Substitutions in a nanobody against a DUF1064 domain-containing protein

The target is a DUF1064 domain-containing protein from Pseudomonadota: MAGFSRNSVEGKAASGRLALGRLKTGERNKTEQQYEAMLEDMRIAGDVLWYRFEGVKLRLADNTFYTPDFAVMLATGLMEMHEVKGFWQDDARVKIKVAAELYPFRFIAAVPRKKKDGGGWHVEVFE

The starting binder is a nanobody, numbered sequentially along its chain rather than by an antibody scheme: EVQLVESGGGVVQPGGSLRLSCVASRIDVKHNWIAWYRQTPGNQRDWLATIRNARLLAYADSVKGRFTVSRDNAKNTVYLQMNSLRPEDTALYYCRDDDLGYWGQGTLVTVSS

Predicted complex (target, then binder):
């Protein structure tokens, strides 16, 4: 049974799944859960080899870090970092832009599309 | 080696529609970010639309609402449906694999009365 508060679930017991992401894993909000469902569909279909919620932490400068919402490995072997937003905030784009300059990954920001516009996600790609 | 071949260009009246096709070989379009660009003489190539899948896509403001990108994985093909065409849409249209950096050779669209 998965713990609800990852950091509080165990008292003293170490466990396998908990050790991988429990120390810094936040809970997914509803928008992130919807995005993850799409990533899982892509993984089952073979379009994505692997993904992990908050799976990498990127150093941007001394004592300055950025943890994208999802680390995603494409079937081609390329790595992407996906940031899922309910709406755009200009300050969030600064960290993404800095990360895109420092790391050889594709950085994606995704914002939900309205149902009347076809649903899914509008993306911005940072290179 | 990877090849992208565009087709479907032609001459059309203002207000008309065209559907462009980009057929890929030696890659599966379903695994990659595929984008459409266009170019007029003397200018840089302008980005128009990008597709990763039906739920992950983007459009330039200049074409939003008029152009639709889609794909057919079984045919390894990405499409650009262009509606409500205007004379300023006259250009050479290219598809590009944005993961690998390969370009097609382009297909010409002319919108004139």
């Amino acid at each position: 049974m998965a713990g609800f508060s990852r950091n509080s679930v165990e008292g003293k017991a170490a466990s396998g799944r908990l050790a991988l992401g429990r120390l810094k894993t936040g809970e997914r909000n509803k928008t992130e859960q919807q995005y993850e469902a799409m990533l899982e569909d892509m993984r089952i279909a073979g379009d994505v080899l692997w993904y992990r919620f908050e799976g990498v932490k990127l150093r941007l400068a001394d004592n300055t870090f950025y943890t994208p919402d999802f680390a995603v490995m494409l079937a081609t072997g390329l790595m992407e970092m996906h940031e899922v937003k309910g709406f755009w905030q200009d300050d969030a784009r600064v960290k993404i832009k800095v990360a895109a300059e420092l790391y050889p990954f594709r950085f994606i920001a995704a914002v939900p599309r309205k149902k009347k516009d076809g649903g899914g996600w509008h993306v911005e790609v940072f290179e | 080696e990877v090849q992208l071949v565009e087709s479907g260009g032609g001459v059309v009246q203002p207000g008309g529609s065209l559907r462009l096709s980009c057929v890929a070989s030696r890659i599966d379009v379903k695994h990659n970010w595929i984008a459409w660009y266009r170019q007029t003489p003397g200018n840089q190539r302008d980005w128009l639309a990008t597709i990763r899948n039906a739920r992950l896509l983007a459009y330039a403001d200049s074409v939003k609402g008029r152009f639709t990108v889609s794909r057919d994985n079984a045919k390894n093909t990405v499409y650009l449906q262009m509606n409500s065409l205007r004379p300023e849409d006259t250009a050479l249209y290219y598809c590009r694999d944005d993961d690998l950096g390969y370009w097609g050779q382009g297909t010409l669209v002319t919108v004139s009365s």

All structures and binding outcomes here are computed, and none is measured.

The nanobody's CDR2 lies along a target strand, pairing its backbone with Trp121 and Val123, while its Leu56 reaches the target's helical Tyr35 and Met38. From CDR1, Trp33 rests on the target's sheet, and CDR3 meets the target's Arg106. Each candidate is built on, and compared with, the best design so far, called the template.

1. W33L+R55A. The nanobody's Trp33 hydrogen-bonds to target Glu80 and packs against Arg106, Ile108 and Val123. In CDR2, its Arg55 contacts target Met38 and Gly120, forms a salt bridge with Asp41 and pairs backbones with Trp121. Predicted affinity decreases, and no reliable pose emerges. Shrinking both large side chains probably sacrifices too much packing.

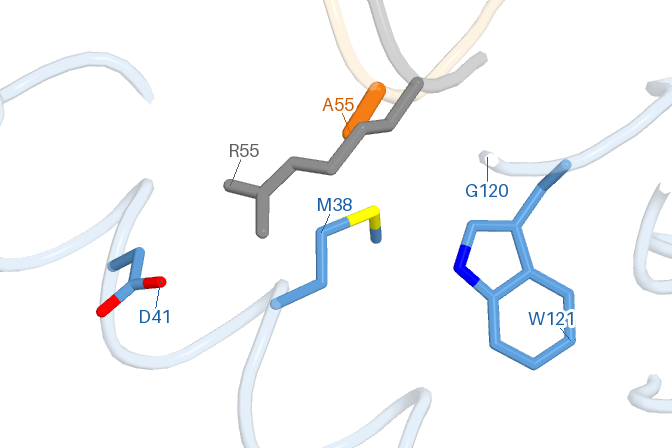
R55A beside target Met38, Asp41 and Trp121, with the old side chain gray, the new one orange and target residues blue. The close-ups each come from a single predicted structure, whose polar contacts are dashed; the discussion ignores those that don't recur across predictions.

2. N32S+R52H. In CDR1, Asn32 grazes target Thr76, while CDR2's Arg52 lies against target Met42 and hydrogen-bonds to the backbone of Asp47. The pair is predicted to be deleterious, leaving the docking uncertain. Histidine may lack arginine's reach, though either substitution could be responsible.

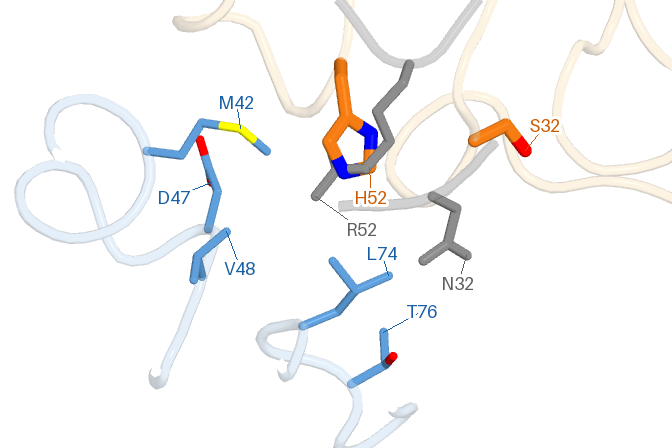
N32S+R52H near target Met42, Asp47 and Thr76.

3. N32V+R55V. Valines replace Asn32, at the margin by target Thr76, and Arg55, the partner of target Asp41. This candidate underperforms in silico and has no dependable pose. Valine's branching might suit one of these loops poorly.

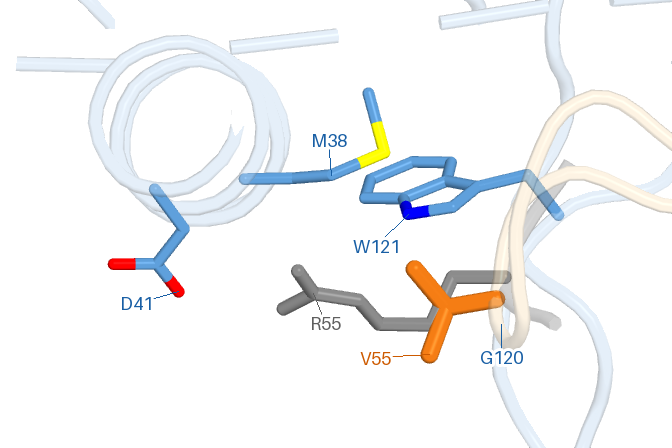
R55V with target Met38, Asp41 and Trp121.

4. R55N+D99H. Arg55 changes alongside CDR3's Asp99, which touches target Leu78 and forms a salt bridge with Arg106, close to the like-charged Glu80. The result is a predicted loss, with the binding mode unresolved. Giving up both salt bridges at once is a plausible cause.

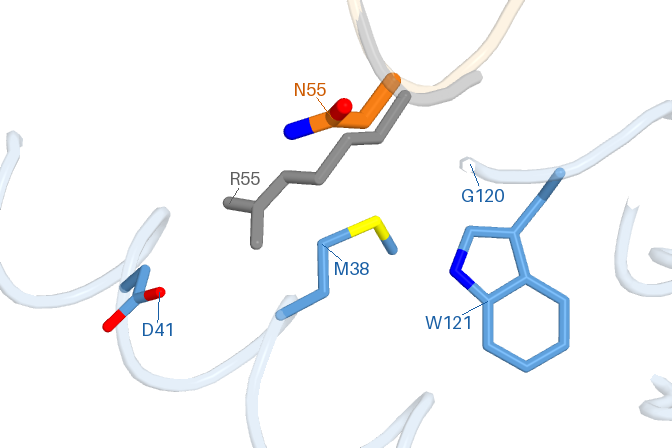
R55N with target Met38, Asp41 and Trp121.

5. R55H+D98M. Arg55, with its bridge to target Asp41, is replaced together with CDR3's Asp98, whose backbone hydrogen-bonds to target Arg106. Predicted affinity increases, and this becomes the template. His55 keeps only the backbone pairing with target Trp121, so the salt bridge is dispensable here. Met98 retains its backbone bond and, along with Trp33, now packs against target Val125. Covering that hydrophobic residue may help, but neither substitution is tested alone.

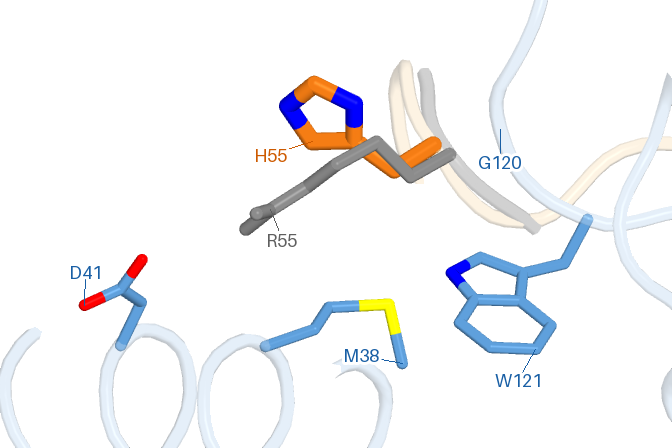
R55H beside target Met38, Asp41 and Trp121.

6. D28T+N53S. CDR1's Asp28 has no lasting contact with the target, and CDR2's Asn53 only brushes target Met42. A large predicted loss follows, without a trustworthy pose. Such sparse contacts do not explain it.

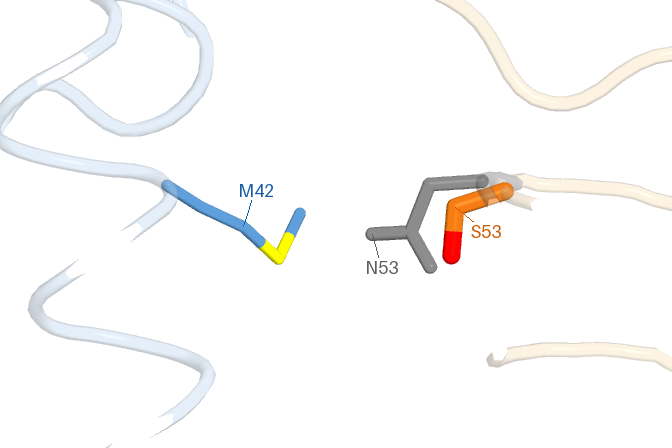
N53S next to target Met42.

7. W33F+L56V. Trp33 bonds to target Glu80 and covers Arg106, Ile108, Val123 and Val125, while the nanobody's Leu56 nestles among target Tyr35, Met38, Trp121 and Val123. Predicted affinity decreases sharply, and the nanobody cannot be placed reliably. Trimming both may leave the hydrophobic surface poorly filled, though their effects cannot be separated.

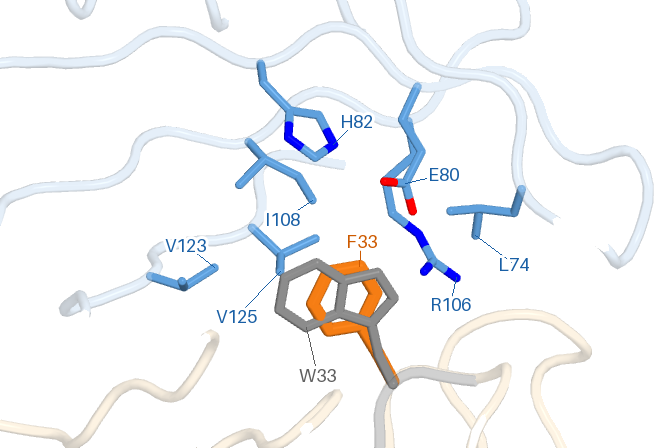
W33F among target Glu80, Arg106, Ile108, Val123 and Val125.

8. N53V. Only Asn53 changes, a residue in glancing contact with target Met42. The substitution is predicted to be strongly deleterious, and no convincing complex forms. Asparagine adopts backbone angles that many residues resist, so it may be shaping CDR2, which would also fit candidate 6.

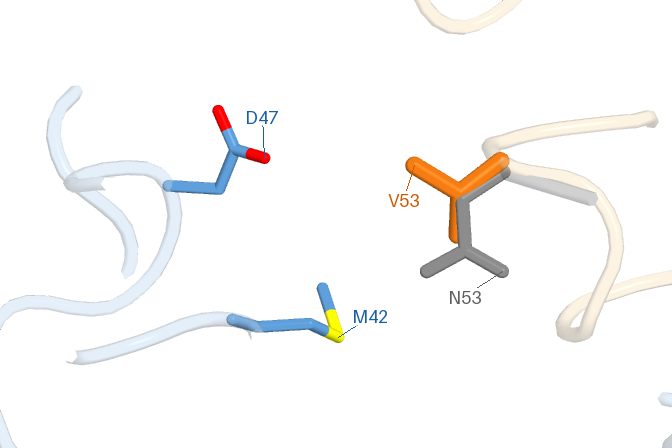
N53V near target Met42 and Asp47.

9. R52L+N53Y. In this template, Arg52 skims target Met42, Asp47 and Leu74, and Asn53 skims Met42. The candidate underperforms badly in silico, with no settled pose. Losing Asn53 may again disturb the loop, obscuring the effect of Leu52.

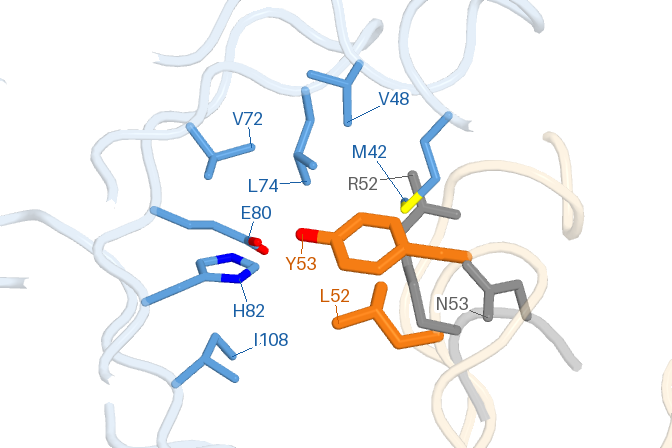
R52L+N53Y laid onto the template's pose, near target Met42, Leu74 and Glu80.

10. N53L+A58V. Asn53 borders target Met42, and CDR2's Ala58 sits against target His122 and Val123. The predicted loss is large and the placement uncertain. Valine could crowd the paired strands, but removing Asn53 may be explanation enough.

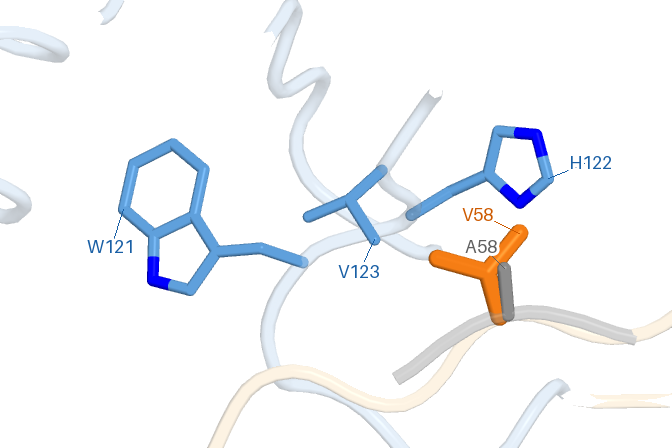
A58V laid onto the template's pose, against target Trp121, His122 and Val123.

11. V29I+W33F. CDR1's Val29 makes no persistent target contact, whereas Trp33 bonds to target Glu80 and covers the neighboring sheet. Predicted affinity increases greatly, and both substitutions enter the template. Ile29 remains out of contact. Phe33 keeps the packing on target Arg106, Ile108, Val123 and Val125 but cannot hydrogen-bond to Glu80, which now forms a salt bridge with the nanobody's Arg52. That arginine also packs on target Leu74, and the nanobody's His31 reaches target Asp47. Meanwhile, Leu56 leaves target Tyr35 and Trp121, and Asp99 leaves target Leu78. The smaller ring may make room for Arg52. Since candidate 7 also carries Phe33, the accompanying substitution seems decisive: Val56 may hurt, Ile29 may help, or both.

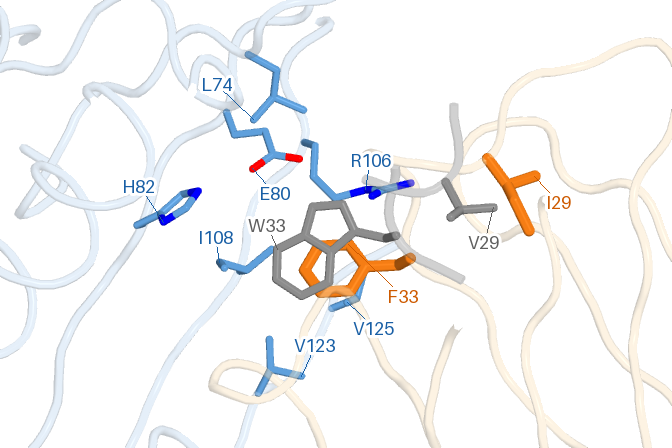
V29I+W33F with target Leu74, Glu80, Arg106, Ile108 and Val123.

12. L56K+D99N. Leu56 now rests on target Val123, and Asp99 still pairs with target Arg106. Predicted affinity decreases steeply, and no pose is credible. A charge on a hydrophobic patch and a broken salt bridge are both likely costs.

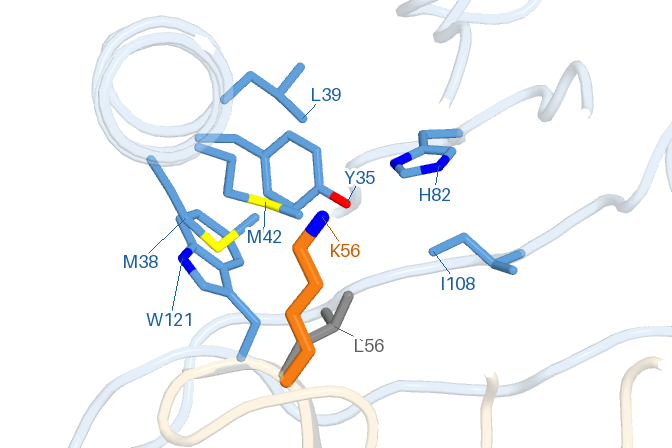
L56K laid onto the template's pose, amid target Tyr35, Met38, Ile108 and Trp121.

13. T50N+L56F. Both CDR2 residues face target Val123, Thr50 lightly and Leu56 more closely. Together the substitutions are predicted to be highly deleterious. Asn50 grazes target Val123 and Val125, while Phe56 spreads across target Tyr35, Met38, His82, Ile108 and Val123. However, Phe33 loses target Ile108, Arg52 loses target Leu74 and Met98 loses target Glu127. The bulky ring may displace its neighbors, though Asn50 could share the blame.

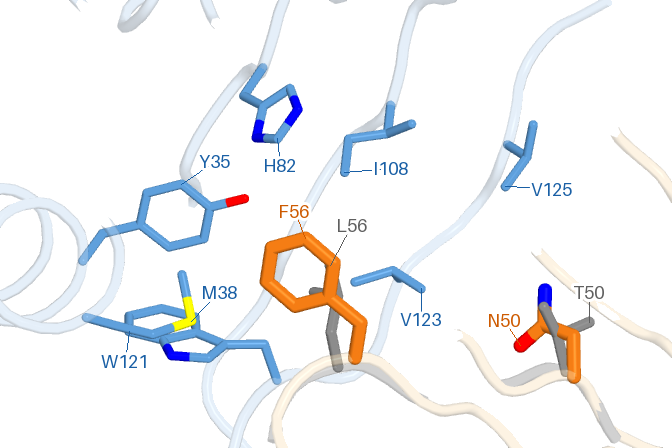
T50N+L56F among target Tyr35, Met38, His82, Ile108 and Val123.

14. D99Y. Asp99 lies between the attraction of target Arg106 and the repulsion of target Glu80. Tyrosine here underperforms in silico. It packs on target Leu78 and Arg106, hydrogen-bonds to Glu80 and makes a backbone bond to Arg106. Elsewhere, Lys30 pairs with target Asp47, Leu56 regains target Tyr35 and Trp121, and Arg52 moves away from target Arg106. These favorable-looking changes apparently fail to repay the lost salt bridge.

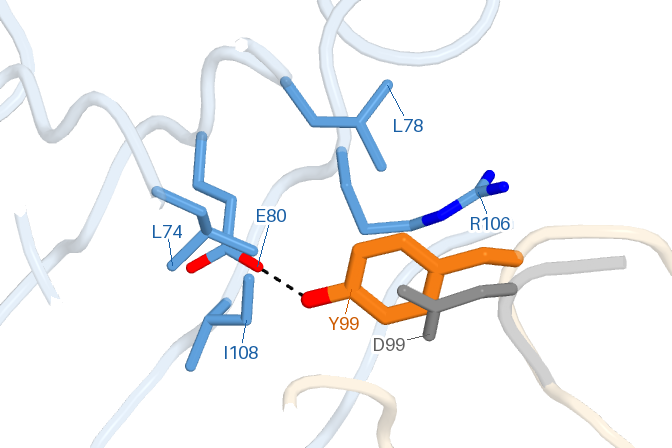
D99Y beside target Leu78, Glu80 and Arg106.

15. F33V+R52Y. Phe33 covers target Arg106, Ile108, Val123 and Val125, while Arg52 contacts target Leu74 and Glu80, close to the like-charged Arg106. A heavy predicted loss results, with no well-defined complex. Valine probably covers too little of the sheet, and tyrosine cannot supply arginine's charge.

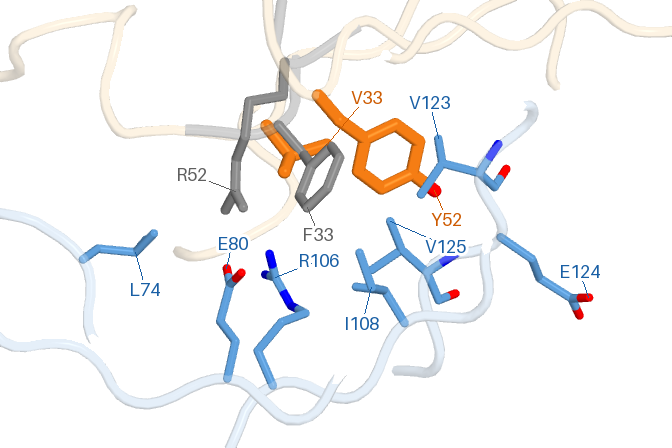
F33V+R52Y laid onto the template's pose, with target Leu74, Glu80, Ile108 and Val123.

16. R52F+D99Q. Arg52 and Asp99 form salt bridges with target Glu80 and Arg106, respectively. Predicted affinity decreases markedly, and the pose becomes unreliable. Neutral side chains presumably cannot complement this pair of opposite charges.

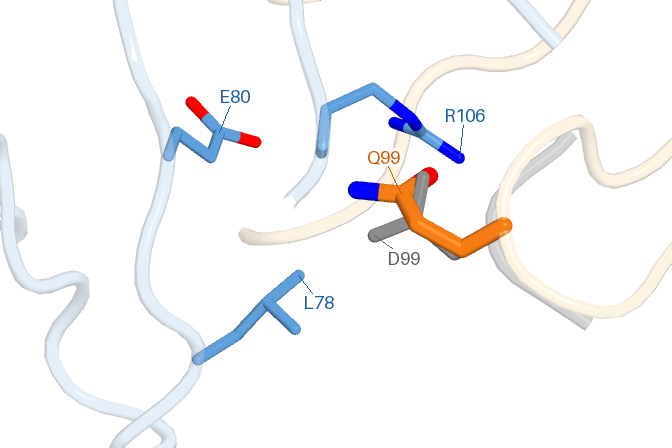
D99Q laid onto the template's pose, near target Leu78, Glu80 and Arg106.

17. H31N. CDR1's His31 lies against target Asp47 and Thr76. Asparagine brings a predicted gain and is kept. Asn31 both packs against and hydrogen-bonds to target Asp47, which also gains a salt bridge from the nanobody's Lys30. The compact amide probably fits this acidic loop residue better than the ring does.

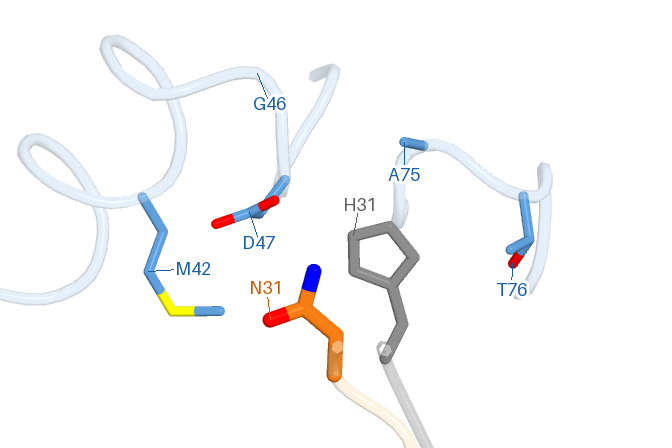
H31N near target Asp47, Ala75 and Thr76.

The best design overall carries V29I+H31N+W33F+R55H+D98M. It far outperforms the start in silico, and its interface is confidently predicted: EVQLVESGGGVVQPGGSLRLSCVASRIDIKNNFIAWYRQTPGNQRDWLATIRNAHLLAYADSVKGRFTVSRDNAKNTVYLQMNSLRPEDTALYYCRDMDLGYWGQGTLVTVSS

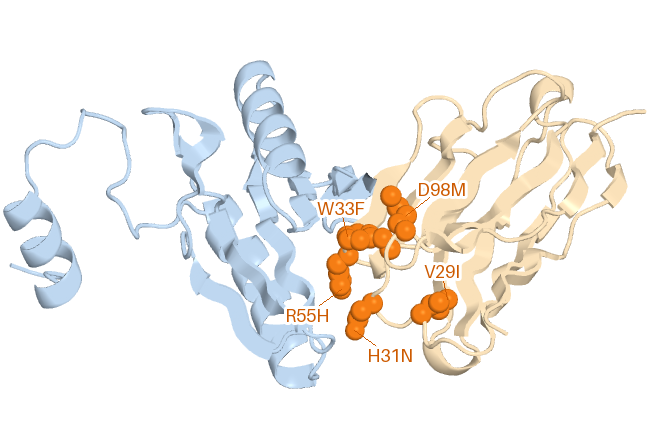
The whole final complex, with the target pale blue, the nanobody pale orange and side chains that differ from the start as orange spheres.

The predictions favor a binder that pairs its backbone with the target's Trp121 and Val123, as nanobody positions 55 and 57 do, and covers the hydrophobic sheet alongside. Phe33 provides an aromatic ring over target Ile108, Val123 and Val125, supported by Leu56 and Ala58 on Val123 and by Met98 on Val125. Around this core, the models favor complementary charges: Arg52 for target Glu80, Asp99 for target Arg106, Arg96 for target Glu127, and Lys30, joined by the amide of Asn31, for target Asp47.

The predictions argue against replacing Asn53, despite its slight contact, or removing the charge of Asp99. Smaller, larger or charged residues at position 56, aliphatic ones at 33 and replacements for Arg52 also fare poorly, although each is seen only with a second substitution. Extra contacts do not by themselves raise predicted affinity, particularly when they come at the expense of a salt bridge to target Arg106 or of established packing on the sheet.